# Mutating a minibinder against a Shewanella orphan protein

The starting design was a helical minibinder of 92 residues, set against the strands and loops of an orphan protein from Shewanella.

Target sequence: MRFQVQFTLAIRSFDRKRAAFLSKKLTLPFVPFVGLQLVEPSGNSEPVISVAWSDETQTFHCHIDAIQAQMPQGCELDLDYLIESARENGWEGAAKIYDLAA

Starting design: GDYLLTKAELKKIVEAFKEYMEERIKASGGKSGVSEREADIAEDIQVILEQLEDDEEISEDEVVAILMSASVAQLAYILREIKRIKAERAAQ

Co-folded model of the target and the binder:
């Protein structure tokens, strides 16, 4: 049995004032669940935090939040670096980095 | 296979979403069953809309990612609106 799944990813700056949004579509042999992790070579390890079924699209929607980490020496990982890493793992999107209302 | 929404189409979605939220608040007698995160999403989507150029398009998948970052509860409503927009464009 095969399940259509759209994973969505929000990559946020440490102060949460900037964000980019990406998507990855997979077909899974099981129903996705909260806590599921996609093992990716250079990507985000955060778990799925939301799962929804859409009858309109016959698709599971699974959301993952990733926050840009502040490194121990006061340096942050660049938001652009995290976006490019996600693209290398097959994520699409992040046409813009948006400034959000804090 | 990503569908591209125009700024005008996204604006219709944002307006419909705001009207839906206002109706929920009104129905609750001014005491909203709307979570603080859901209210913030309406503002975040509006801020995102204002950052698009007039001729700029945004992918359907990116809109879904924005909405999922905020509230699963509103996903069904928004996906119906996107489906309606797709049908209208196909009929032109």
């Amino acid at each position: 049995m095969r399940f259509q799944v759209q994973f969505t990813l929000a990559i946020r700056s440490f102060d949460r004032k900037r964000a980019a949004f990406l998507s990855k579509k997979l077909t899974l042999p099981f129903v996705p669940f909260v806590g599921l992790q996609l093992v990716e070579p250079s990507g985000n390890s955060e778990p799925v935090i939301s799962v929804a079924w859409s009858d309109e699209t016959q698709t599971f929607h699974c959301h993952i939040d990733a926050i840009q980490a502040q490194m121990p020496q006061g340096c942050e990982l660049d938001l652009d670096y995290l976006i490019e890493s996600a693209r290398e793992n097959g994520w699409e999107g992040a046409a813009k980095i948006y400034d959000l209302a804090a | 296979g990503d569908y591209l929404l125009t700024k005008a189409e996204l604006k219709k979605i944002v307006e419909a979403f705001k009207e839906y939220m206002e109706e929920r608040i009104k129905a609750s007698g001014g005491k909203s069953g709307v979570s603080e995160r859901e209210a913030d999403i309406a503002e975040d989507i509006q801020v995102i809309l204002e950052q698009l150029e007039d001729d700029e398009e945004i992918s359907e998948d990116e809109v879904v990612a924005i909405l999922m970052s905020a509230s699963v509860a509103q996903l069904a409503y928004i996906l119906r609106e996107i489906k309606r927009i797709k049908a209208e464009r196909a009929a032109q």

Binder helix 3 lay across target strand residues T8, F21, H61 and H63. Helix 2 met the target's C-terminal stretch around Y98, while helix 4 reached target A52 and E56. All structures and outcomes here were computed, and none was tested experimentally.

## M to G at position 68

Changing M to G at position 68 left predicted binding about the same, so the starting design remained the reference. The methionine in helix 3 had rested against target T8, H61, C62 and H63, whereas glycine only grazed T8 and H63. Methionine apparently contributed little despite its central location.

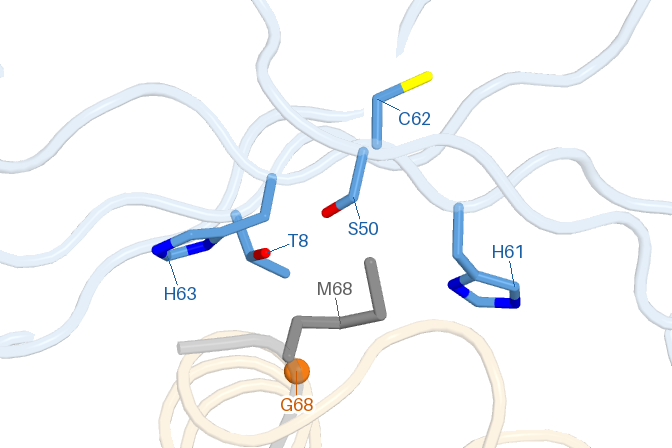
M to G at position 68, with the old side chain gray, the new residue orange and target T8, S50, H61, C62 and H63 blue. Dashes in these pictures mark polar contacts in a single prediction; the discussion ignores those that don't recur across predictions.

## A to Y at position 70

The variant with A to Y at position 70 scored above the reference and replaced it. Alanine had made no lasting target contact from helix 3, and tyrosine only brushed target L100. However, binder V47, I48 and L52 gained contacts with target A101, F21 and Y98, respectively, suggesting that the ring helped indirectly by settling helix 2 and the following loop.

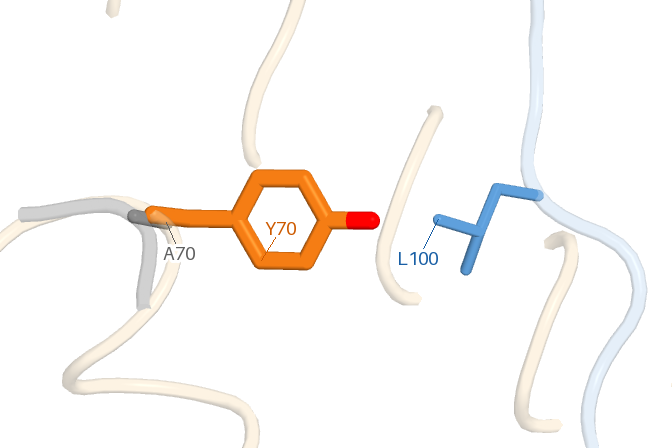
A to Y at position 70, beside target L100.

## A to E at position 87

Mutating A to E at position 87 made little difference in silico and was not kept. Neither side chain engaged the target from this part of helix 4.

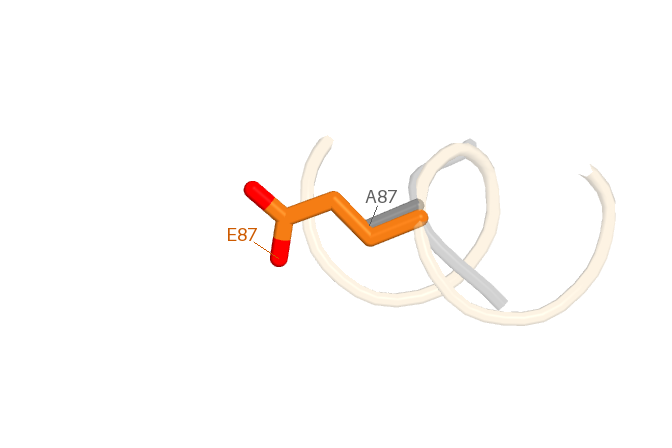
A to E at position 87, with no target residue near enough to show.

## D to V at position 44, L to I at 52, S to H at 69

Together, D to V at position 44, L to I at 52 and S to H at 69 came out about level with the reference and were set aside. Histidine kept serine's contacts with target F21 and H63, added A10, R12 and D65, and hydrogen-bonded to H63. Meanwhile, binder position 44 lost its packing against target A101, and position 52 loosened against target Y98. Gains and losses may have cancelled.

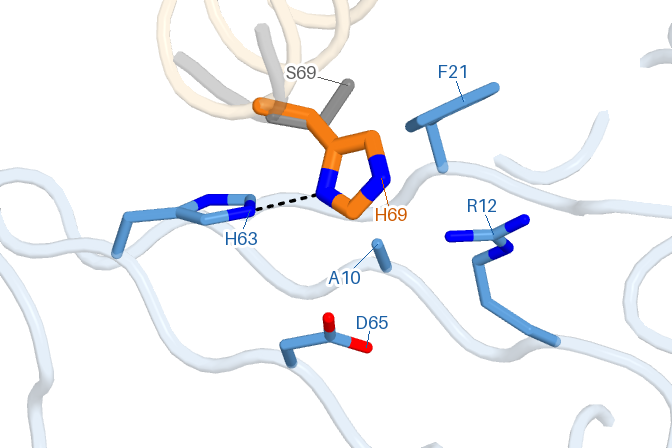
S to H at position 69, among target A10, R12, F21, H63 and D65.

## E to D at position 53, M to Y at 68, Q to M at 74

The combination of E to D at position 53, M to Y at 68 and Q to M at 74 was predicted to improve binding, and all three were carried forward. Binder positions 53 and 74 had no persistent target contact before or after. Tyrosine lay against target H61, C62 and H63, as methionine had, and added hydrogen bonds to the target's S50 side chain and S50 and H61 backbone. A ring with a polar tip plausibly suited this site, although the variant did not isolate it.

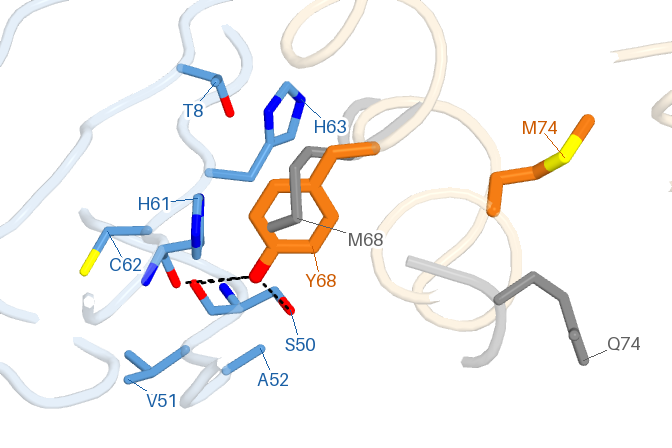
M to Y at position 68 and Q to M at 74, with target residues including S50, H61 and H63.

## A to E at position 65

With A to E at position 65, the design fell far behind in the prediction, and alanine stayed. Its methyl group had fitted against target T8 and F21. Glutamate reached target F21, L22 and S23, hydrogen-bonding to S23, but binder D61 and E62 lost hydrogen bonds to target Q6 and A94. The longer, charged side chain probably disturbed its neighbours on helix 3.

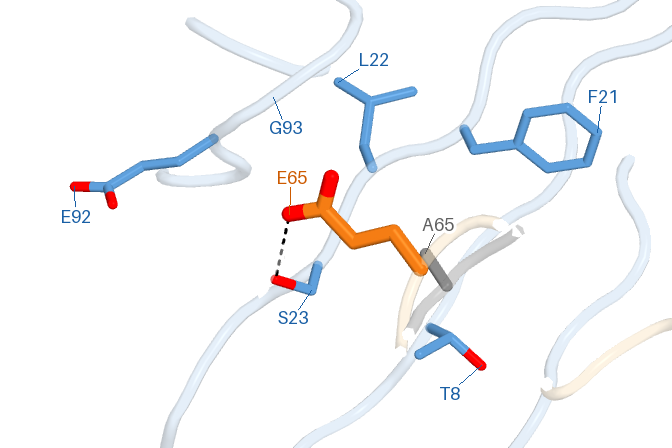
A to E at position 65, near target T8, F21, L22 and S23.

## V to Y at position 64

The mutation V to Y at position 64 scored far below the reference and was dropped. Valine had skimmed target Q6, T8 and H61. Tyrosine leaned on Q6, while binder L79 lost contact with target H61, so the ring may have been too bulky for this edge of helix 3.

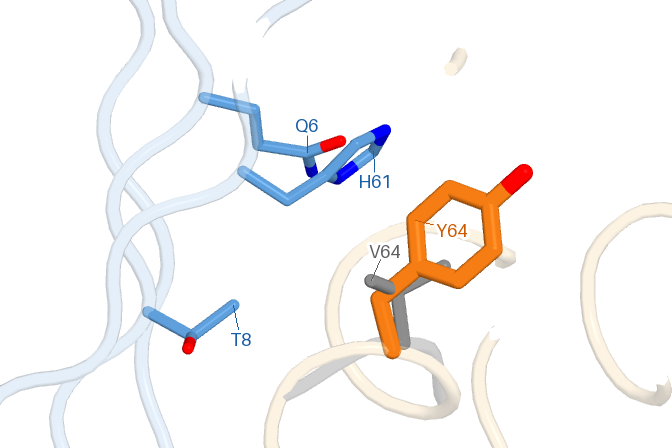
V to Y at position 64, beside target Q6, T8 and H61.

## L to F at position 75

Changing L to F at position 75 was predicted to impair binding severely, so leucine was retained. Phenylalanine kept leucine's contact with target H61 from helix 4 and added target A52. These contacts did not explain the loss.

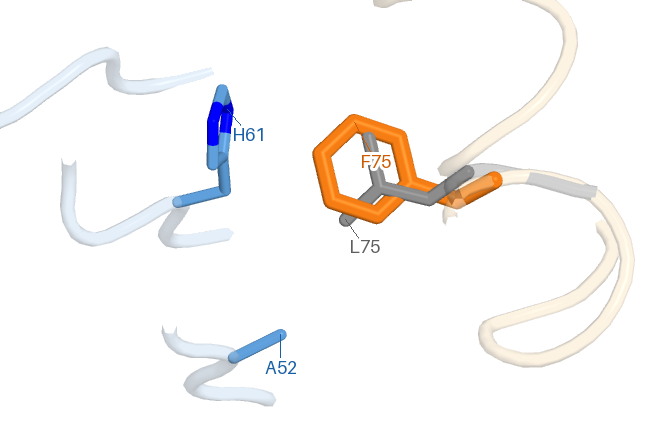
L to F at position 75, next to target A52 and H61.

## L to E at position 52, D to E at 61, I to L at 66

A variant carrying L to E at position 52, D to E at 61 and I to L at 66 underperformed badly in silico and was discarded. In the reference, binder L52 touched target K96 and Y98, binder D61 bonded to target Q6 and K25, and binder I66 met target F21 and Y98. The variant could not be placed reliably, and no single mutation could be blamed.

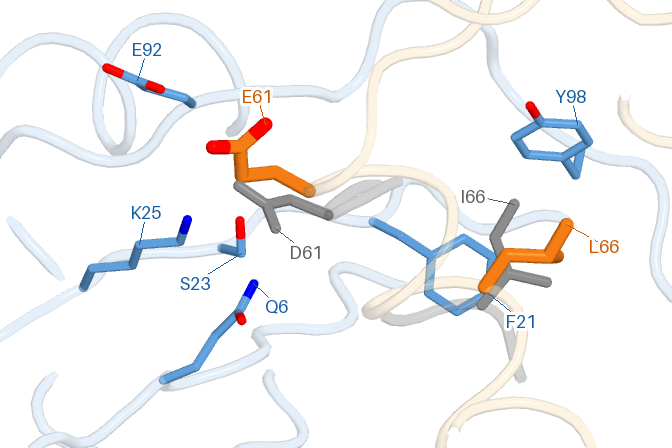
D to E at position 61 and I to L at 66, with target residues including Q6, F21, K25 and Y98.

## E to R at position 62

Swapping E to R at position 62 put the variant far below the reference, which stood. Glutamate had nestled against the target loop from G93 to A95, hydrogen-bonding to its backbone. With arginine, the binding arrangement became uncertain. A carboxylate can accept hydrogen bonds from backbone amides and arginine's side chain cannot, which may explain the drop.

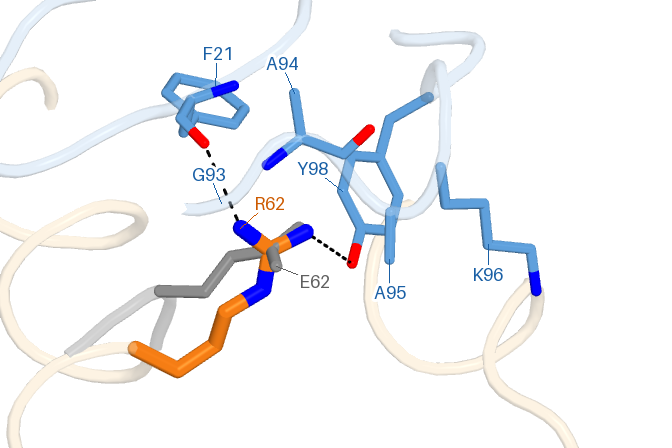
E to R at position 62, by target F21, G93, A94 and A95.

## Y to R at position 68

The prediction placed Y to R at position 68 far behind, and tyrosine stayed. Arginine still hydrogen-bonded to target S50 and touched H63, but lost the backbone bonds and the packing against target S50, H61 and C62. A flexible, charged chain seemed a poor substitute for the ring.

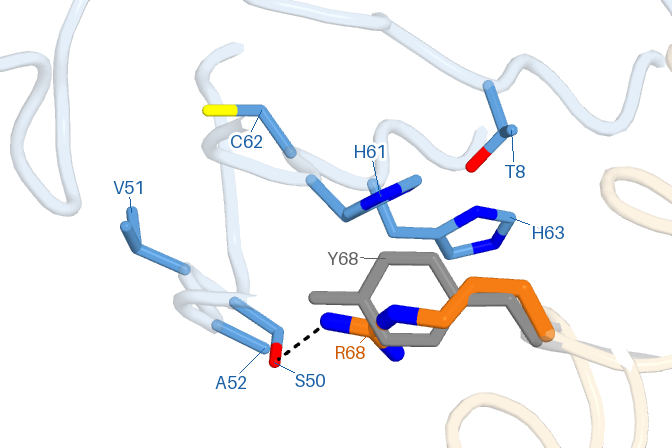
Y to R at position 68, facing target S50, H61, C62 and H63.

## S to K at position 69

Mutating S to K at position 69 sharply impaired predicted binding and was not adopted. Lysine preserved contacts with target F21 and H63, reached A10 and formed a salt bridge with target D65. However, binder E62 lost contacts with target A94 and A95. The new charge pair may have come at the expense of that loop anchor.

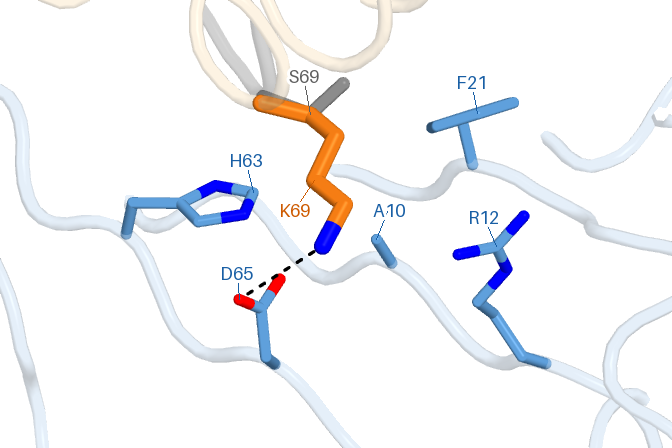
S to K at position 69, among target A10, R12, F21, H63 and D65.

## Y to R at position 70

The variant with Y to R at position 70 underperformed in silico and was rejected. Tyrosine's light touch on target L100 gave way to a positive charge near target R12. Repulsion and removal of the ring could both have contributed.

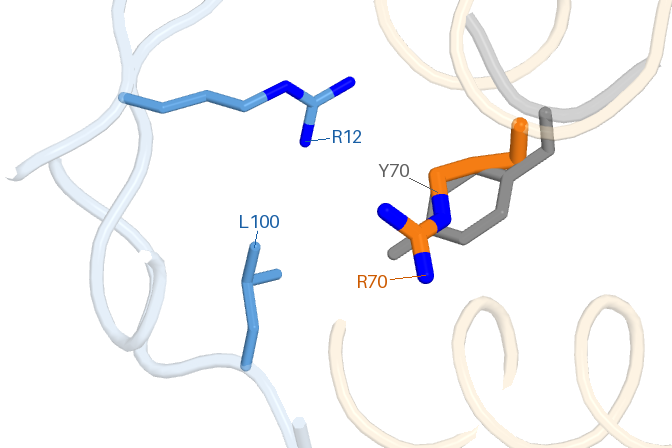
Y to R at position 70, with target R12 and L100.

## Y to H at position 68

Changing Y to H at position 68 scored below the reference, which was kept. Histidine preserved the packing and the hydrogen bond to target S50, but not the bonds to the target backbone. Its loss was milder than arginine's, suggesting that both the ring and the reach of tyrosine's hydroxyl mattered.

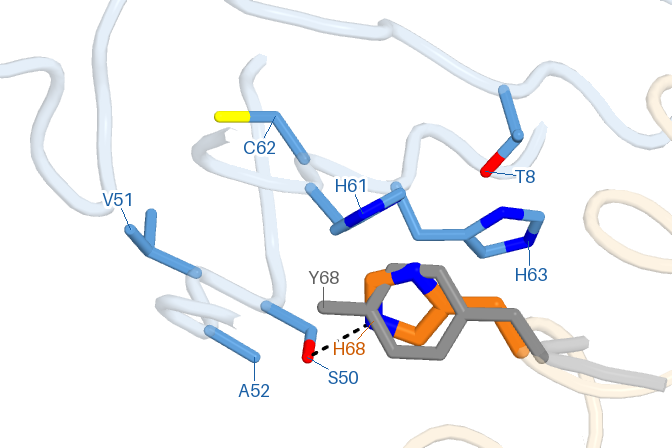
Y to H at position 68, facing target S50, H61, C62 and H63.

## I to M at position 66

With I to M at position 66, the variant came out ahead in the prediction and became the reference. Both side chains lay against target F21 and Y98. Elsewhere, binder E62 and L79 gained contacts with target F21 and T57, respectively, and binder R80 formed a salt bridge with target E56. Unbranched methionine may have adapted better to the aromatic pair, letting helices 3 and 4 settle.

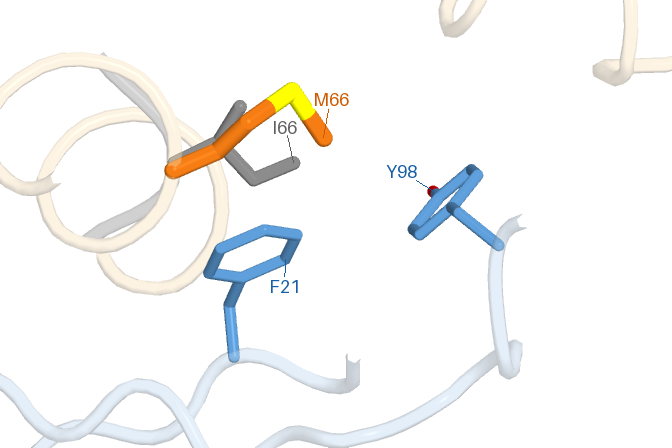
I to M at position 66, against target F21 and Y98.

## V to S at position 64, A to L at 65, Y to T at 68

Combining V to S at position 64, A to L at 65 and Y to T at 68 was predicted to impair binding greatly, and none was kept. The original residues had faced the target strands around T8, F21 and H61, but the variant yielded no dependable placement. Crowding at binder position 65 and loss of the tyrosine were plausible causes that could not be separated.

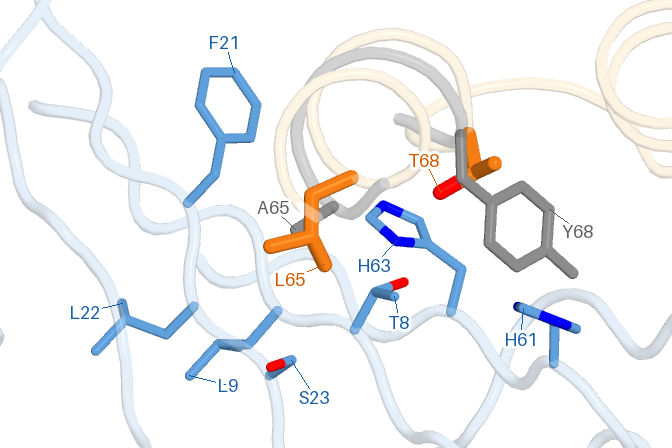
Y to T at position 68 and A to L at 65, near target T8, F21, H61 and H63.

## The final design

The best design scored far above the start. It carried E to D at position 53, I to M at 66, M to Y at 68, A to Y at 70 and Q to M at 74.

Final sequence: GDYLLTKAELKKIVEAFKEYMEERIKASGGKSGVSEREADIAEDIQVILEQLDDDEEISEDEVVAMLYSYSVAMLAYILREIKRIKAERAAQ

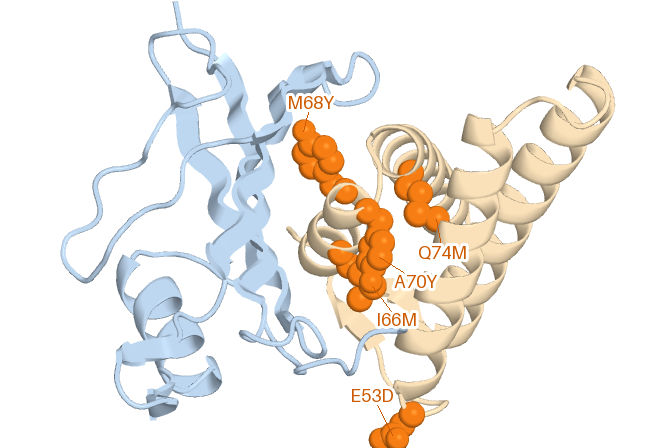
The final complex, with the target pale blue, the binder pale orange and side chains differing from the start as orange spheres.

## What this target wants from a binder

The predictions favored an interface centred on binder helix 3: tyrosine at 68 to bond with target S50 and H61, flexible, nonpolar methionine at 66 against target F21 and Y98, and glutamate at 62 for the target loop around A95. Tyrosine at 70 appeared to help indirectly. Around this core, binder I48 and L52 covered target Y98, binder E56 and D61 paired with target K96 and K25, and binder R80 and K83 paired with target E56.

The predictions also favored keeping binder V64, A65, S69 and L75, although histidine at 69 was tolerated in one combination. They disfavored aromatic bulk at 64 or 75, glutamate at 65, and positive charge at 62, 68, 69 or 70, even where the new side chain added a contact of its own.